The target is bL21, a protein of the large subunit of the bacterial ribosome.

Target sequence: MYAVVETGGKQYRVAPGQKVRVDRLEGELGSEVTLDHVLVVVDDNHNLTAGNPTVAGAVVSARIVEQHRERKVLVFKYAKRKRRRVKTGSRHYYTTLHIGEIRN

The site lies mostly on β-strands. It offers nonpolar side chains such as valine and leucine among polar ones, along with a short loop. The binder is a helical miniprotein of 85 residues.

Starting binder sequence: SEEELVREVEEMLEKYAGDPEKLFKEFREFARRNDPEAVERALQIAKKRLAERGGDESLIDTLIFIFPDFKEAKAEEEEEEEESQ

All structures and binding effects here come from modelling, and none is an experimental finding. Each mutant is built on, and compared with, the best design so far, called the working design. Mutations always refer to the binder.

## Mutant 1

Should F65Y go into the affinity-maturation round? It is optional; predicted binding seems unaffected.

The binder's Phe65, in helix 4, lies against target Val4, Gln11 and Arg13, and its backbone hydrogen-bonds to Arg13. Tyrosine keeps the packing but trades that bond for one to the backbone of Gln11, apparently an even exchange. Phe65 stays.

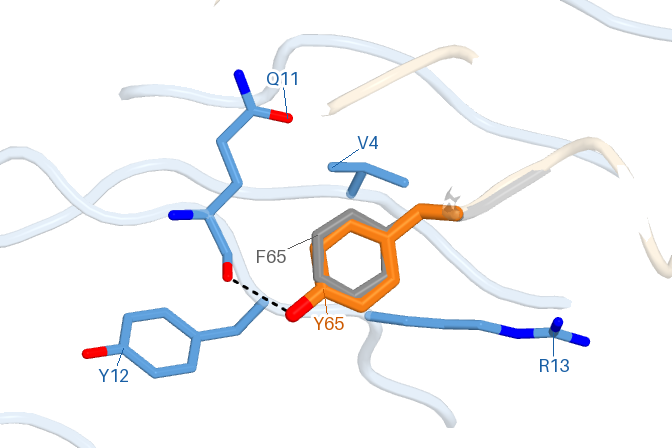
F65Y near target Val4, Gln11, Tyr12 and Arg13, with the old side chain gray, the new one orange and target residues blue. In every panel, a dashed line is a polar contact in that particular model; the text counts only contacts that most of the models share.

## Mutant 2

True or false: E21A/F24Y/D69N would boost affinity for the target. False; predicted affinity falls sharply.

In binder helix 2, Glu21 touches target Ala50, and Phe24 covers target Val40, Leu48 and Ala50. In helix 4, Asp69 meets target Tyr2 and hydrogen-bonds to His46. The mutant has no reliable modelled placement. A hydroxyl on that nonpolar patch could be costly, but so could shortening Glu21 or neutralizing Asp69. None is kept.

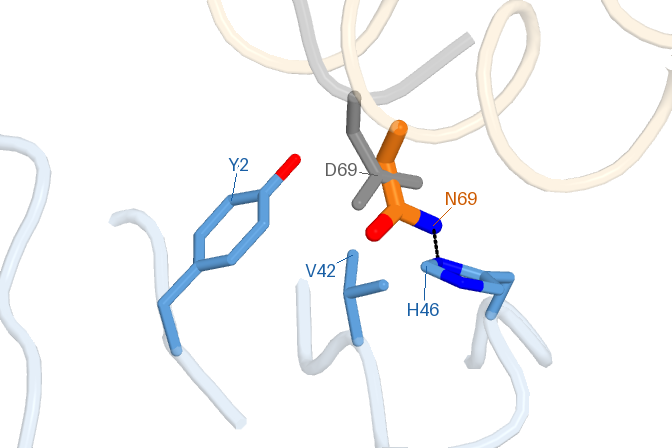
D69N near target Tyr2, Val42 and His46.

## Mutant 3

If G18S/P20S/F70R were built, would it beat the working design? Probably not; it is predicted to fall short.

The binder's Gly18, in a loop, bonds through its backbone to target Asn52, and Pro20 rests against the same residue. Ser18 only grazes Asn52, while Ser20 bonds to the backbone of target Gly51. Arg70 gives up Phe70's packing on target Leu48, a poor partner for a charge, and binder Ser58 loses a bond to target Gln11. Any of these may contribute, and the set is dropped.

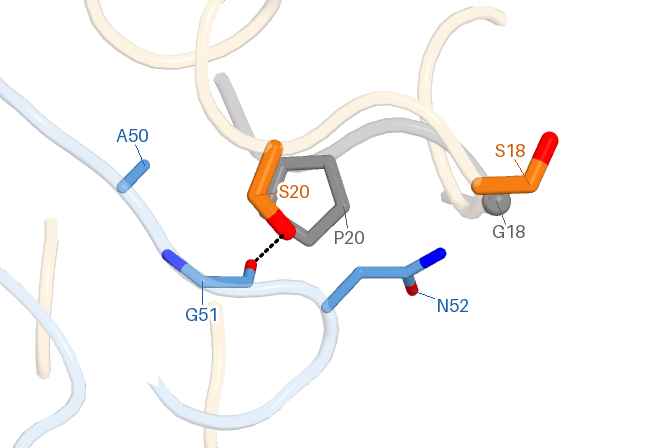
P20S and G18S near target Ala50, Gly51 and Asn52.

## Mutant 4

Which way does E21T move binding? Downward: predicted binding deteriorates.

The binder's Thr21 replaces glutamate's packing on target Ala50 with a hydrogen bond to its backbone. Elsewhere, binder Phe65 loses its packing on target Val4 and Arg13. The shorter, branched side chain may shift how the binder sits, costing more than the new bond supplies. Glu21 stays.

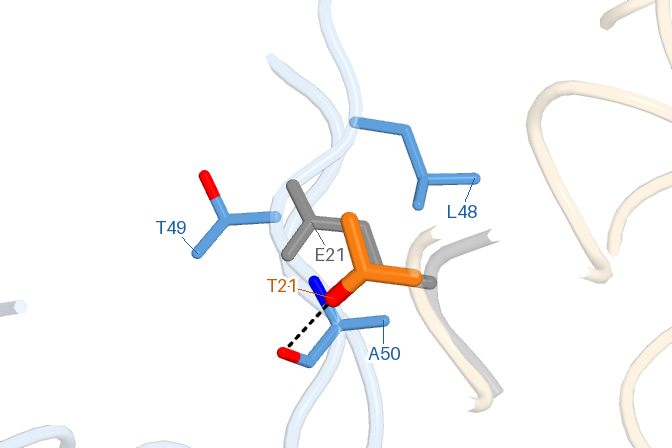
E21T near target Leu48, Thr49 and Ala50.

## Mutant 5

Where does E76W land relative to the working design? Below it in predicted binding.

The binder's Glu76, far along helix 4, hydrogen-bonds to target His46. Tryptophan hardly reaches the histidine, and binder Thr62 also loses its backbone bond to target Gln11. The large ring seems to offer little in return for the carboxylate, so Glu76 stays.

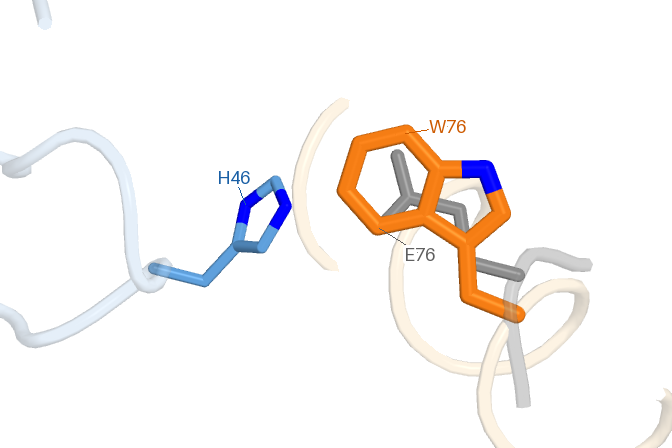
E76W near target His46.

## Mutant 6

Is it true that F24I/T62I/F65W would leave binding unaffected? No, predicted binding drops steeply.

The model cannot place this mutant with confidence. Binder Ile24 removes the ring covering target Val40, Leu48 and Ala50. Ile62 lacks the hydroxyl that Thr62 offers target Gln11, and Trp65 adds bulk beside it. Each is a plausible cause, none is isolated, and all are discarded.

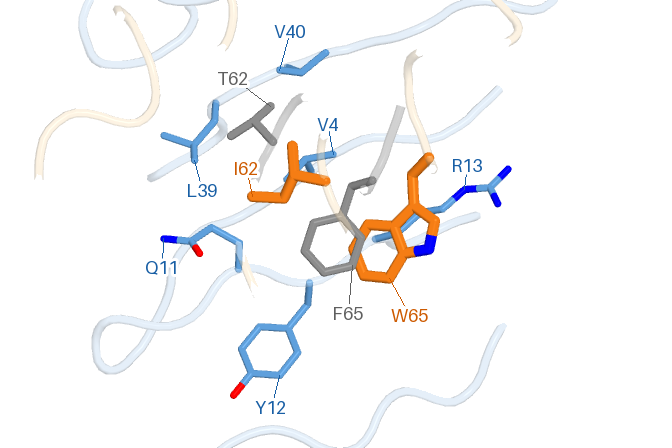
F65W and T62I near target Val4, Gln11, Tyr12, Arg13, Leu39 and Val40.

## Mutant 7

Should S58N/D61S/T62Y go into the affinity-maturation round? No; it is predicted to undermine binding badly.

These helix 4 positions all face target Gln11. Binder Ser58 and Thr62 hydrogen-bond to it, while Asp61 only brushes it. No dependable pose emerges for the mutant. Tyrosine may be too large for threonine's place, though the accompanying mutations could also disturb this polar cluster.

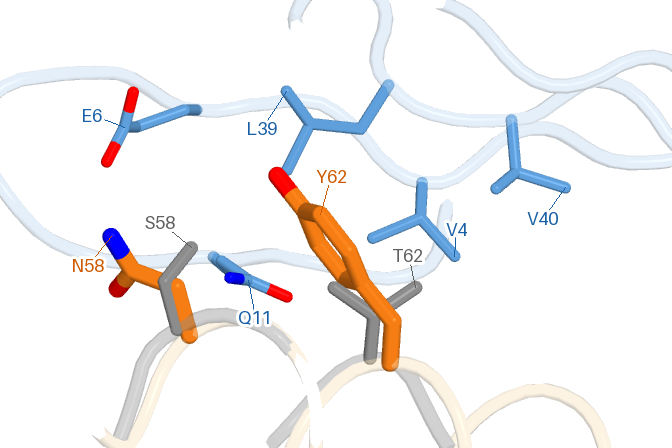
T62Y and S58N, overlaid on the earlier design's pose, near target Val4, Glu6, Gln11, Leu39 and Val40.

## Mutant 8

True or false: S58R/A73Q would boost affinity. True, predicted affinity goes up.

The binder's Arg58 keeps the backbone bond to target Gln11 but loses serine's side-chain bond. It also brings a positive charge near target Glu6, which may compensate. Gln73 packs against target His46 as alanine did, with a longer, polar side chain. Neither can take sole credit, and both enter the working design.

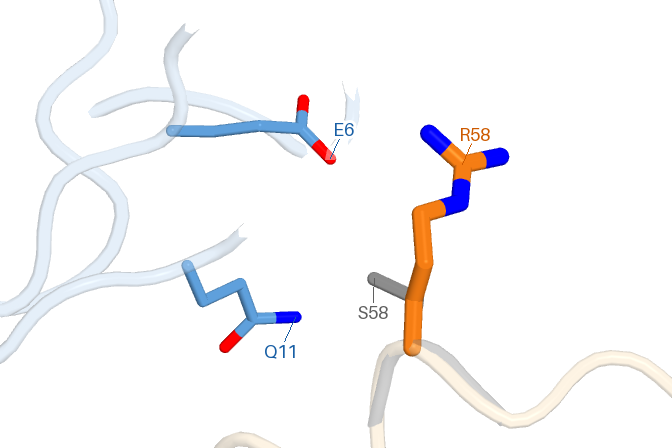
S58R near target Glu6 and Gln11.

## Mutant 9

If I64M were built, would it beat the working design? Most likely, yes, according to the prediction.

Neither isoleucine nor methionine at this helix 4 position touches the target consistently. Yet binder Glu21 gains a hydrogen bond to the backbone of target Ala50, and binder Asp69 gains one to target Tyr2. Flexible, unbranched methionine may let the helices settle differently, an indirect effect. Met64 is carried forward.

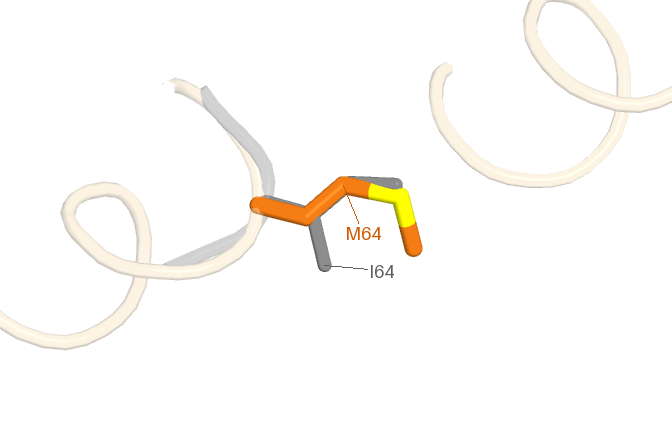
I64M, with no target residue close enough to be drawn.

## Mutant 10

In which direction does F65Y/I66V change binding? Predicted binding moves downward.

The binder's Tyr65 retains phenylalanine's contacts and adds a bond to the backbone of target Gln11. Ile66 packs against target Tyr2, whereas the smaller Val66 only skims Tyr2, Val4 and Val40. Binder Asp69 loses its bond to Tyr2 and gains packing on target His46. Valine is the likelier cause, since F65Y alone was neutral, although on an earlier design. Both are set aside.

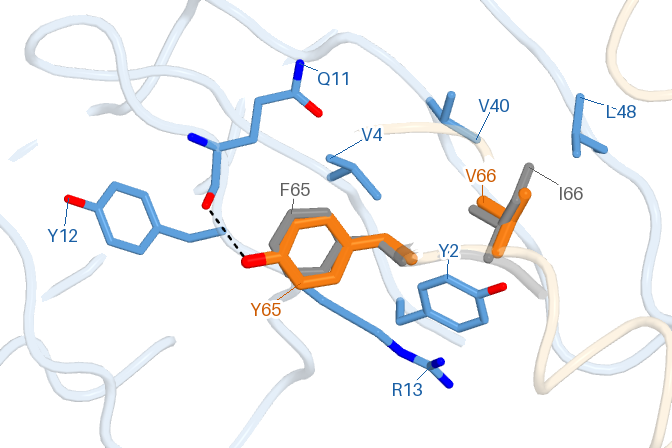
F65Y and I66V near target Tyr2, Val4, Gln11, Tyr12, Arg13, Val40 and Leu48.

## Mutant 11

Where does E21H/D69E land relative to the working design? Far below it in predicted binding.

The binder's His21 makes only faint contact with target Ala50, losing glutamate's packing and hydrogen bond. Glu69 still bonds to target His46 but leaves Tyr2 to pack on Val42 and His46. Binder Phe65 also loses its backbone bond to target Arg13. Position 69 keeps its charge, so reach may matter there, though the pair's effects cannot be separated.

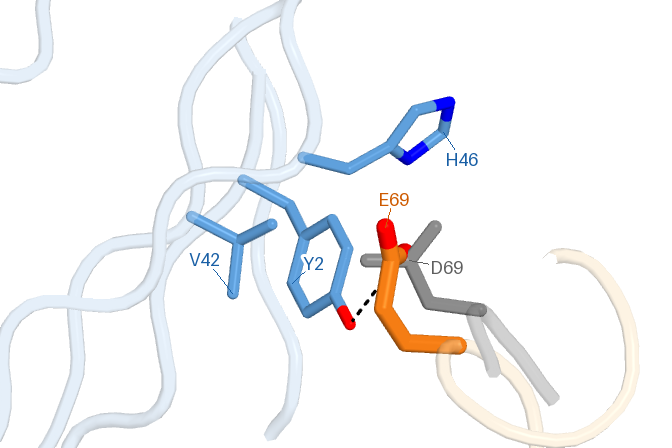
D69E near target Tyr2, Val42 and His46.

## Mutant 12

Is it true that P20D/F24H would leave binding unaffected? No, a large drop is predicted.

Binder Asp20 replaces the proline ring resting on target Asn52, and His24 puts a polar ring where phenylalanine covered target Val40, Leu48 and Ala50. The mutant's position on the target is uncertain. Loss of nonpolar contact is a reasonable inference, but either mutation could be responsible. Neither is kept.

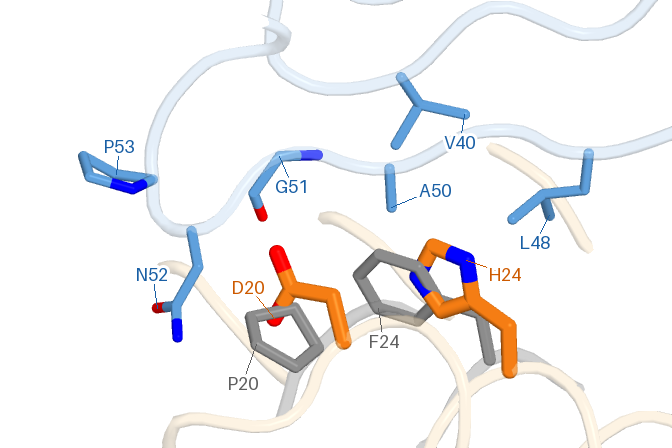
F24H and P20D, overlaid on the earlier design's pose, near target Val40, Leu48, Ala50, Gly51, Asn52 and Pro53.

## Mutant 13

Should I66L go into the affinity-maturation round? Yes; it is predicted to boost binding.

The binder's Leu66 keeps isoleucine's packing on target Tyr2 and also reaches target Val40. Leucine is the same size but branches farther from the backbone, which seems to fill this space better and fits valine's weak contact earlier. The gain comes despite binder Asp69 losing its bond to target His46. Leu66 joins the working design.

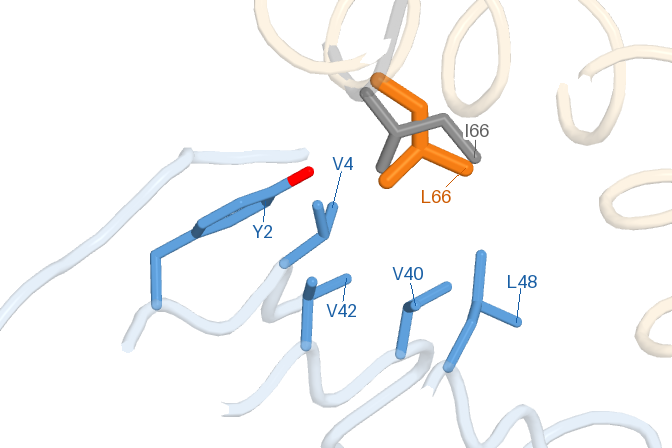
I66L near target Tyr2, Val4, Val40, Val42 and Leu48.

## Mutant 14

True or false: F65D/D69Y would boost affinity. False; predicted affinity plunges.

The binder's Phe65 now packs against target Val4, Gln11, Tyr12 and Arg13, while Asp69 bonds to target Tyr2. The mutations put a small charged group in place of the ring and a ring in place of the carboxylate. No credible pose results. Even with target Arg13 nearby, aspartate may be a poor substitute for packing, and Tyr69 may crowd Tyr2. The pair is dropped.

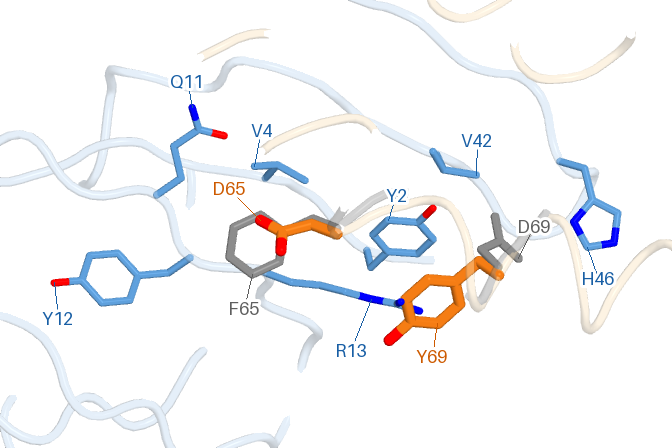
D69Y and F65D, overlaid on the earlier design's pose, near target Tyr2, Val4, Gln11, Tyr12, Arg13, Val42 and His46.

## Mutant 15

If R28H were built, would it beat the working design? Probably not; they are predicted to be even.

The binder's Arg28, in helix 2, hydrogen-bonds to the backbone of target His46. The shorter histidine makes no lasting contact, while binder Leu66 gains packing on target Leu48. Either the bond matters little or the packing offsets it. Arg28 stays.

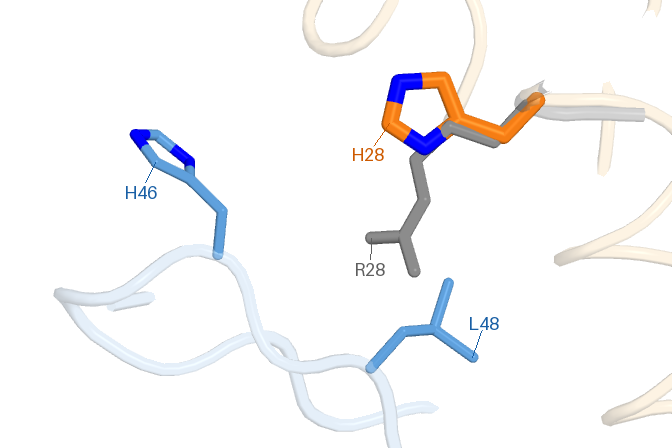
R28H near target His46 and Leu48.

## Mutant 16

Which way does F70I move binding? Sharply downward, in the prediction.

The binder's Phe70, in helix 4, packs against target Leu48, and isoleucine fails to hold that contact. Binder Leu66 also comes off target Val40, and Phe65 loses its backbone bond to target Arg13. Being nonpolar is apparently not enough: the ring's reach and shape seem to support neighboring contacts too. Phe70 stays.

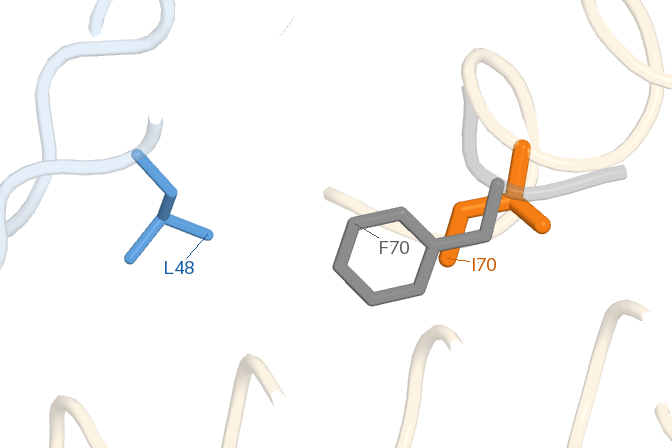
F70I near target Leu48.

## Mutant 17

Where does E14R/E57L land relative to the working design? On par in predicted binding.

Binder positions 14, in helix 1, and 57, in helix 4, have no persistent target contact before or after. Binder Gln73 gains a hydrogen bond to target His46, without evident benefit. Removing these negative charges together seems to matter little, and the working design is unchanged.

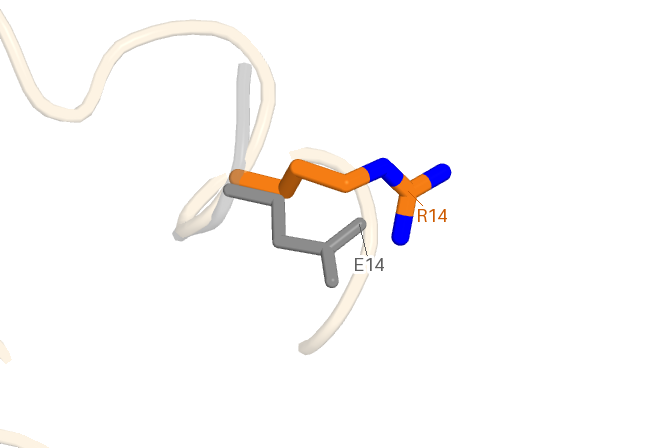
E14R, with no target residue close enough to be drawn.

## Mutant 18

Is it true that K22R/K47H/F65I would leave binding unaffected? No, predicted binding rises.

Binder positions 22, in helix 2, and 47, in helix 3, stay out of steady contact with the target. Ile65 keeps the packing on target Val4, Gln11 and Arg13 but loses contact with Tyr12 and the backbone bond to Arg13. These contacts do not explain the gain, and no single mutation can be credited. All three are kept.

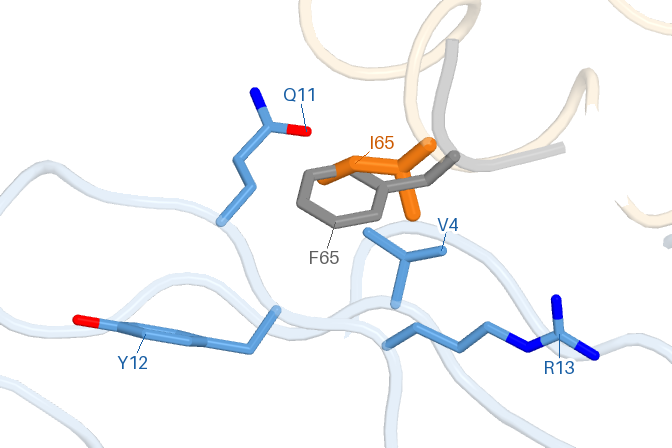
F65I near target Val4, Gln11, Tyr12 and Arg13.

## What this target asks of a binder

The best design carries K22R/K47H/S58R/I64M/F65I/I66L/A73Q. It is predicted to bind far better than the start, with a confidently modelled interface in which binder Arg58 forms a salt bridge with target Glu6.

Final binder sequence: SEEELVREVEEMLEKYAGDPERLFKEFREFARRNDPEAVERALQIAHKRLAERGGDERLIDTLMILFPDFKEQKAEEEEEEEESQ

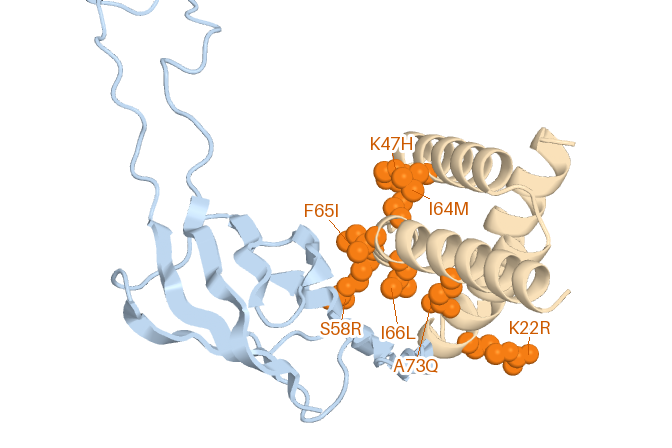
The whole final complex, with the target pale blue, the binder pale orange and side chains that differ from the start as orange spheres.

The predictions favor nonpolar cover for the target's strands: binder Phe70 on Leu48, Leu66 on Tyr2 and Val40, and Phe24 on Val40, Leu48 and Ala50. Support for Phe24 comes only from combined mutants. Binder position 65 needs to pack against target Val4, Gln11 and Arg13, but need not be aromatic. Behind the interface, methionine is preferred to isoleucine at binder position 64.

Around this core, the predictions favor polar side chains of suitable length: binder Glu21 at target Ala50, Thr62 at Gln11, Asp69 at Tyr2, and Arg58 near Glu6. Binder Gly18 and Pro20 meet target Asn52, Gln73 rests on target His46, and Arg28 appears replaceable.

The clearest mutations to avoid are F70I, E21T and E76W, each unfavorable alone. With less certainty, the predictions also discourage shrinking binder position 66, adding polarity at 24, putting large or nonpolar residues at 62, placing aspartate or tryptophan at 65, and replacing Asp69.